# Antibody variants against a halobacterial cupin

The target is a cupin type-2 domain-containing protein from Halobacteria.

Target sequence: MGYRAVDVDSVEPEPDRPCECRKLSDPGELDAAAINRFRAAPGEQLPLAYHYHETQQEAFYVLDGTLAVETPDRTYEVPADDLFVVDPESPQRAYNPEDADAPVTVLAIGTPPAAGDAVAYDPDDE

Starting antibody Fv, numbered sequentially along each chain: VH: EVQLVESGGGLVQPGRSLRLSCTASGFILRRFWMSWVRQAPGKGLEWVAEIKKKSENYHTEYAESVKGRFTISRDDSKSIVYLQMNSLRTEDTALYYCTRYKFSVDPFLTQPATFLDVWGKGTTVTVSS VL: DIQMTQSPSSVSASVGDRVTITCRASQSIGSYLNWYQQKPGKAPKLLIYAASSLYSGVPSRFSGSGSGTDFTLTISSLQPEDFASYFCQQSYSSPLTFGGGTKVEME

Every structure and outcome here is a computed prediction, and none comes from measurement.

## 1. Heavy S55Y and heavy D106T

The starting design is the first template. Its heavy Ser55, in CDR-H2, hydrogen-bonds to target Asp122 and Asp125, while heavy Asp106, in CDR-H3, bonds to the target backbone from Gly116 to Ala118.

The mutant ranks far worse and has no reliably modelled position on the target. Tyrosine may crowd the aspartates, and threonine may be a poor substitute for a carboxylate that accepts bonds from backbone amides.

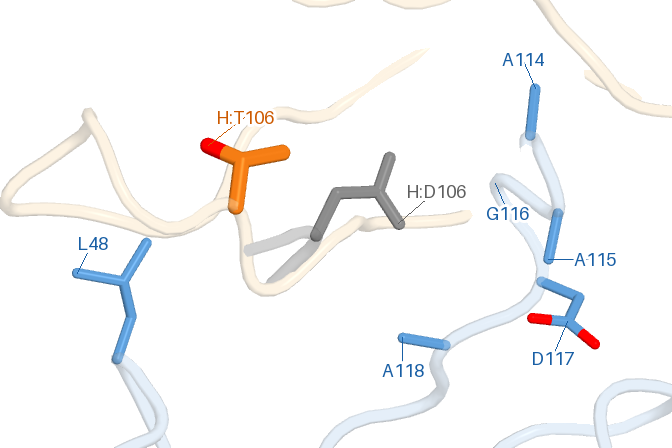
Heavy D106T, with the old side chain in gray, the new one in orange, and target Leu48 and Ala114 to Ala118 in blue. Here and below, any dashes link polar atoms that lie close in one sampled model; the description keeps to bonds found in a majority of the models.

## 2. Heavy S55R and light Y55M

Arginine replaces the heavy serine bonded to target Asp122 and Asp125. Methionine replaces light Tyr55, which rests against target Gly116.

Computed binding drops sharply, and the complex is too uncertain to show new contacts. Arginine may be too long despite its complementary charge, while methionine lacks a flat ring to lay against glycine.

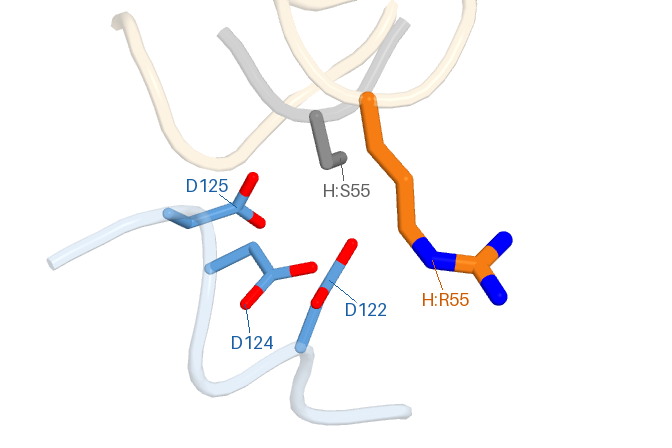
Heavy S55R beside target Asp122, Asp124 and Asp125.

## 3. Heavy R31V and light Y55D

In the template, heavy Arg31 of CDR-H1 forms a salt bridge with target Glu126, and light Tyr55 covers target Gly116.

This mutant underperforms badly in silico, with no dependable binding mode. Removing a positive charge and adding a negative one probably both suit this acidic target poorly.

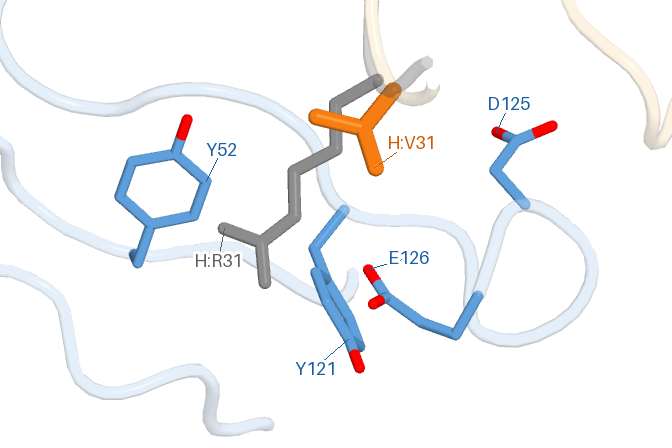
Heavy R31V laid onto the template's pose, near target Tyr52, Tyr121, Asp125 and Glu126.

## 4. Heavy S55R and light S56E

The arginine swap beside target Asp122 and Asp125 now accompanies a change at light Ser56, which contacts target Ala114 and shares a backbone hydrogen bond with Ala115.

The pair ranks worse, and its placement is uncertain. Every mutant that enlarges heavy Ser55 has lost ground, suggesting limited room, although each carries a second swap.

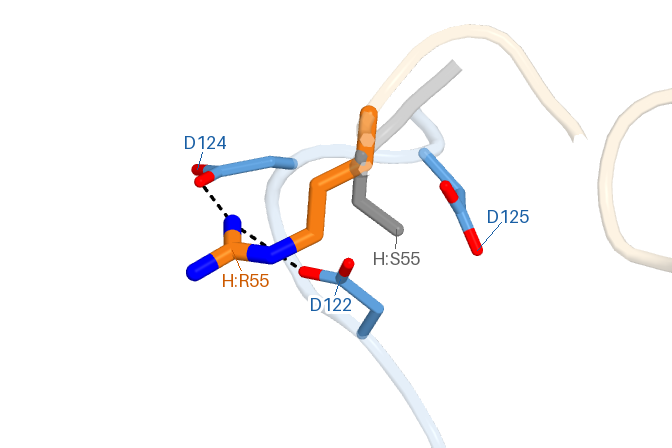
Heavy S55R with target Asp122, Asp124 and Asp125.

## 5. Heavy F108Y and heavy T110V

In CDR-H3, heavy Phe108 lies against target Lys23, and heavy Thr110 against target Asp16. One swap adds a hydroxyl and the other removes one.

Together they are predicted to be very harmful. No trustworthy structure emerges, but heavy position 108 may resist extra bulk, or 110 may prefer a polar group.

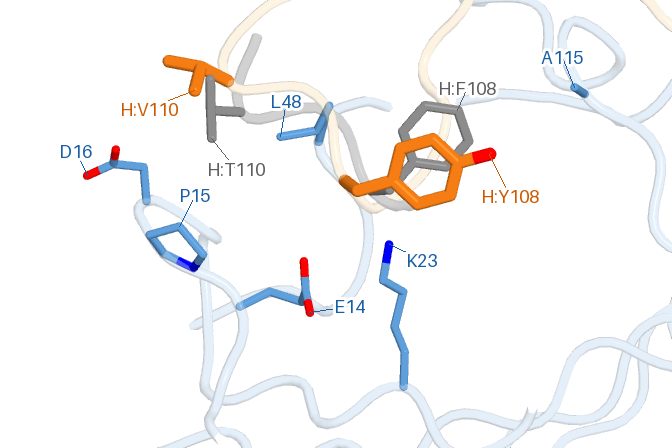
Heavy F108Y and T110V among target residues including Pro15, Asp16 and Lys23.

## 6. Heavy S104A and light Y55F

Both swaps remove a hydroxyl. Heavy Ser104 only grazes target Gly116 and Ala118, whereas light Tyr55 sits against Gly116.

Computed binding is essentially unchanged, and the template stays. The alanine makes no lasting contact, and the phenylalanine brushes target Ala115 and Gly116. Heavy Phe103 and Val105 lose their backbone bonds to the target, while heavy Arg30, Arg31 and Phe32 gain packing, which may compensate.

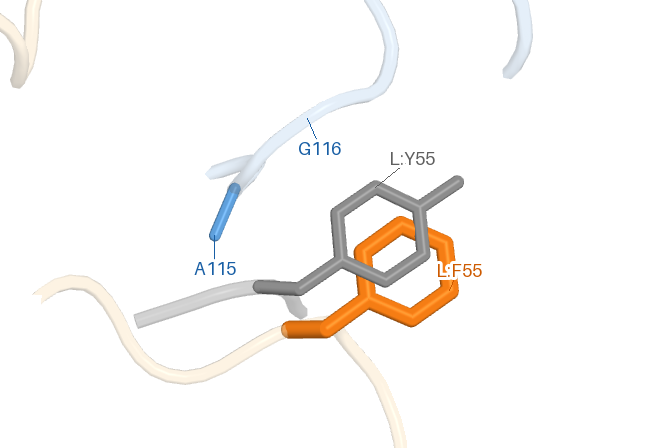
Light Y55F next to target Ala115 and Gly116.

## 7. Heavy V105Y and heavy F115Q

Heavy Val105 nestles among target Leu48, His51, Ala118 and Ala120, pairing its backbone with Ala118. Heavy Phe115 skims target Gly116.

The modelled interface deteriorates severely, leaving no credible arrangement. A hollow that fits valine is probably too small for tyrosine, though losing the phenylalanine could also unsettle the loop.

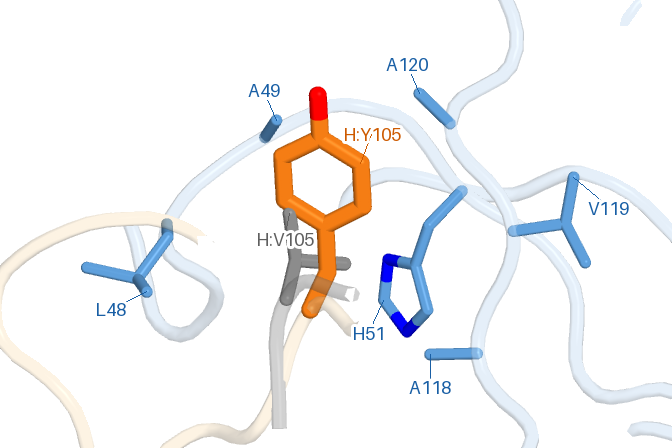
Heavy V105Y amid target Leu48, His51, Ala118 and Ala120.

## 8. Heavy R31L and heavy K53R

Heavy Arg31 and Lys53 form salt bridges with target Glu126 and Asp125, respectively. The first swap removes a charge and the second preserves one.

The mutant ranks far worse and cannot be placed with confidence. As in mutant 3, the missing charge at heavy position 31 is a plausible cause, but neither mutant isolates it.

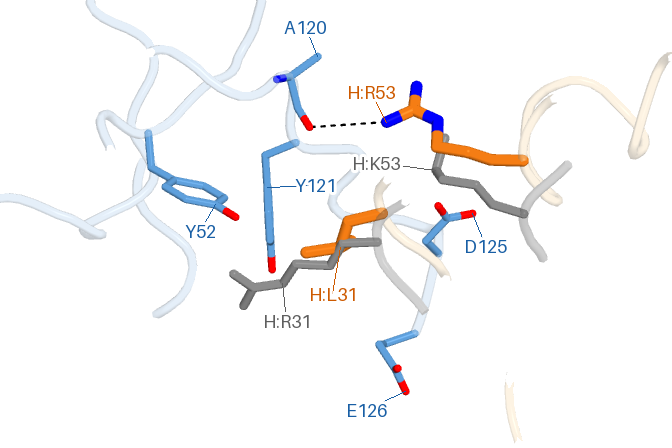
Heavy R31L and K53R near target Tyr52, Ala120, Asp125 and Glu126.

## 9. Heavy F103L and heavy V105A

Both side chains shrink where CDR-H3 pairs with a target strand. Heavy Phe103 shares a backbone bond with target Ala120, and heavy Val105 fills the hollow beside target Leu48 and His51.

Computed binding goes down, and the new contacts are unresolved. Alanine likely leaves the hollow underfilled, which, with mutant 7, suggests a narrow size preference.

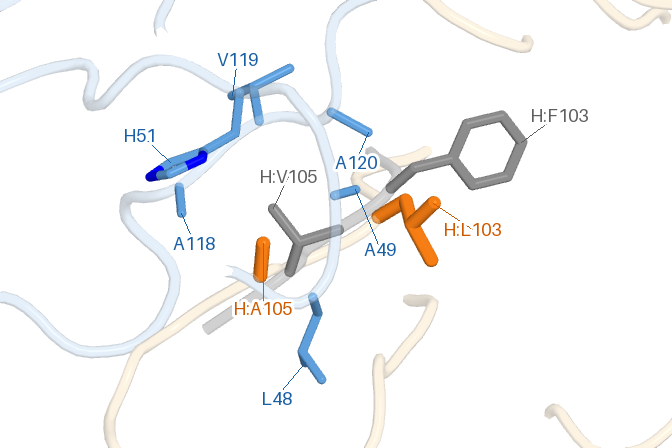
Heavy V105A and F103L with target Leu48, His51 and Ala118 to Ala120.

## 10. Heavy S104Y and heavy P107L

Heavy Ser104 lightly touches target Gly116 and Ala118, and the backbone of heavy Pro107 accepts a hydrogen bond from target Arg17.

In silico, the mutant underperforms by a wide margin and finds no well-defined orientation. Tyrosine may not fit, or the loop may need proline's rigidity.

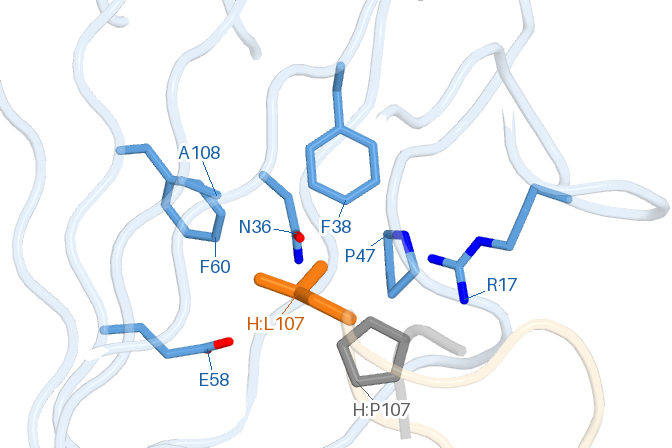
Heavy P107L with target residues including Arg17, Asn36 and Phe38.

## 11. Heavy D106G and heavy T110F

Glycine removes the heavy Asp106 side chain that bonds to the backbone of target Gly116 to Ala118. Phenylalanine replaces heavy Thr110 beside target Asp16.

The combination is predicted to be strongly harmful, and its geometry is doubtful. As in mutant 1, a likely anchor is lost, though the added ring could also interfere.

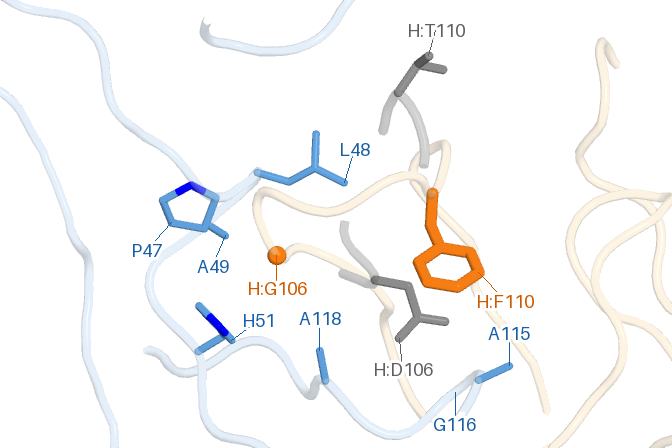
Heavy D106G and T110F laid onto the template's pose, near target Leu48, Ala115, Gly116 and Ala118.

## 12. Heavy K53R and heavy F103L

Swaps from mutants 8 and 9 now meet. Heavy Lys53 forms a salt bridge with target Asp125, and heavy Phe103 pairs its backbone with target Ala120.

This mutant ranks better and becomes the template. Arginine retains the bridge, while leucine keeps the backbone bond and adds packing against Ala120. A closer fit may explain the gain, even though heavy Glu56 now approaches the like-charged target Asp125. The earlier losses therefore probably owe more to heavy R31L and V105A.

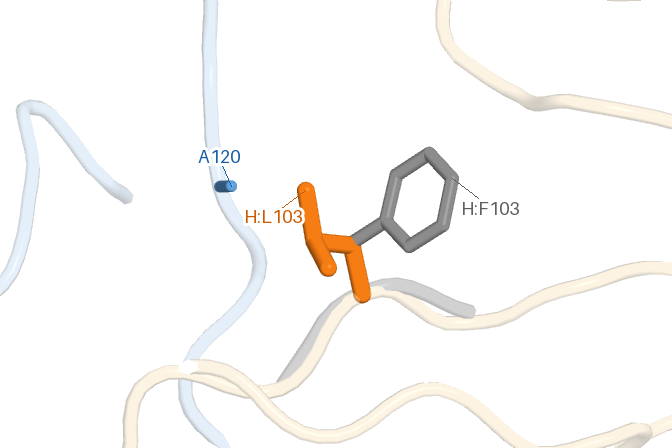
Heavy F103L beside target Ala120.

## 13. Heavy S104N and heavy F108G

Heavy Ser104 makes only glancing contact with target Gly116 and Ala118. Heavy Phe108 leans on target Lys23 and Ala115 in this template.

The modelled interface improves, and both swaps are carried forward. Asparagine settles against Gly116 and hydrogen-bonds to the Ala118 backbone, while the new glycine scarcely reaches target Glu14 and Lys23. The amide's longer reach may help, as may freeing the loop of a bulky ring.

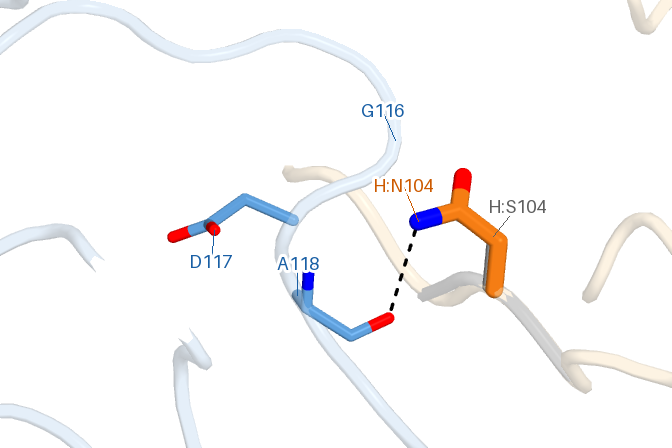
Heavy S104N with target Gly116, Asp117 and Ala118.

## 14. Heavy T110S and light S31N

Heavy Thr110 rests against target Asp16, while light Ser31, in CDR-L1, has no persistent target contact.

Computed binding rises greatly, making this mutant the template. Heavy Ser110 hydrogen-bonds to the backbone of target Pro15, and light Asn31 still has no steady partner. Dropping threonine's methyl may let the hydroxyl turn toward that backbone, although an indirect effect of the light swap cannot be excluded.

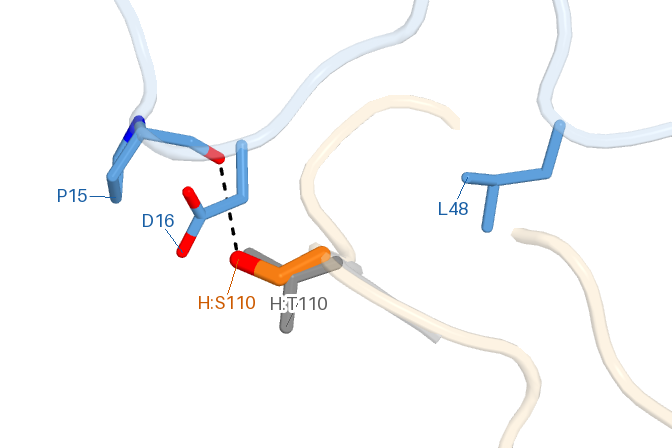
Heavy T110S near target Pro15, Asp16 and Leu48.

## 15. Heavy R100N and light S56M

Heavy Arg100 forms a salt bridge with target Glu54. Light Ser56 contacts target Ala114 and Ala115, sharing a backbone bond with the latter.

The mutant underperforms the template in silico. Methionine keeps those contacts and reaches target Asp117, but asparagine loses hold of the target. The extra packing apparently cannot repay the lost bridge, perhaps because heavy Asp117 also puts negative charge near Glu54.

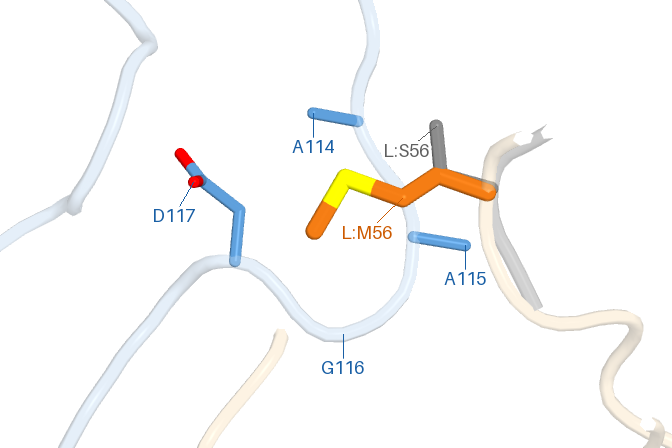
Light S56M alongside target Ala114 to Asp117.

## 16. Heavy L103F and heavy G108F

Both starting phenylalanines return. Heavy Leu103 contacts and backbone-bonds to target Ala120, while heavy Gly108 just brushes target Glu14, Arg17 and Lys23.

The result ranks far worse, so the template stands. Heavy Phe103 keeps leucine's contacts, and heavy Phe108 meets target Lys23 and Ala34, its backbone bonding to Lys23. Light Ser56 loses contact with target Ala114. These contacts do not explain so large a fall; loop strain is one possibility.

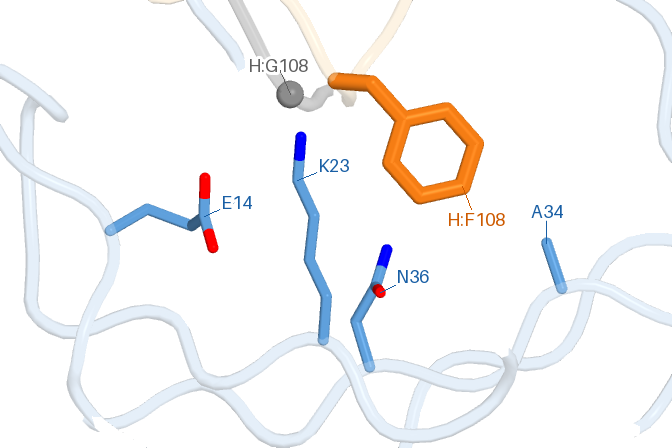
Heavy G108F among target Glu14, Lys23, Ala34 and Asn36.

## The final design and what the predictions favor

Mutant 14 is the best overall and ranks far better than the start. It carries heavy K53R, F103L, S104N, F108G and T110S, plus light S31N.

Final sequence: VH: EVQLVESGGGLVQPGRSLRLSCTASGFILRRFWMSWVRQAPGKGLEWVAEIKRKSENYHTEYAESVKGRFTISRDDSKSIVYLQMNSLRTEDTALYYCTRYKLNVDPGLSQPATFLDVWGKGTTVTVSS VL: DIQMTQSPSSVSASVGDRVTITCRASQSIGNYLNWYQQKPGKAPKLLIYAASSLYSGVPSRFSGSGSGTDFTLTISSLQPEDFASYFCQQSYSSPLTFGGGTKVEME

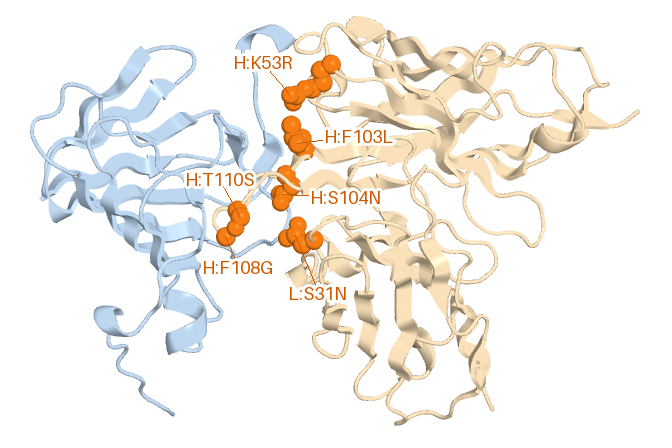
The final complex, with the target pale blue, the binder pale orange and side chains that differ from the start as orange spheres.

Because the swaps come in pairs, preferences at single positions are inferences. The predictions favor a CDR-H3 that follows target Gly116 to Ala120 closely, with leucine at heavy 103, a modest polar amide at 104, valine at 105 and a carboxylate at 106. Further along, they favor heavy Pro107, tiny Gly108 and a small hydroxyl at 110. Light Tyr49 and Tyr55 supply flat rings against target Gly116.

The target's acids call for positive partners: heavy Arg30 and Arg31 for Glu126, heavy Arg53 for Asp125, and heavy Arg100 and Lys102 for Glu54. At heavy 55, however, a small serine fares better than arginine. The predictions argue against removing salt bridges or heavy Asp106, resizing heavy Val105, and placing aromatic bulk at heavy 55, 104, 108 or 110.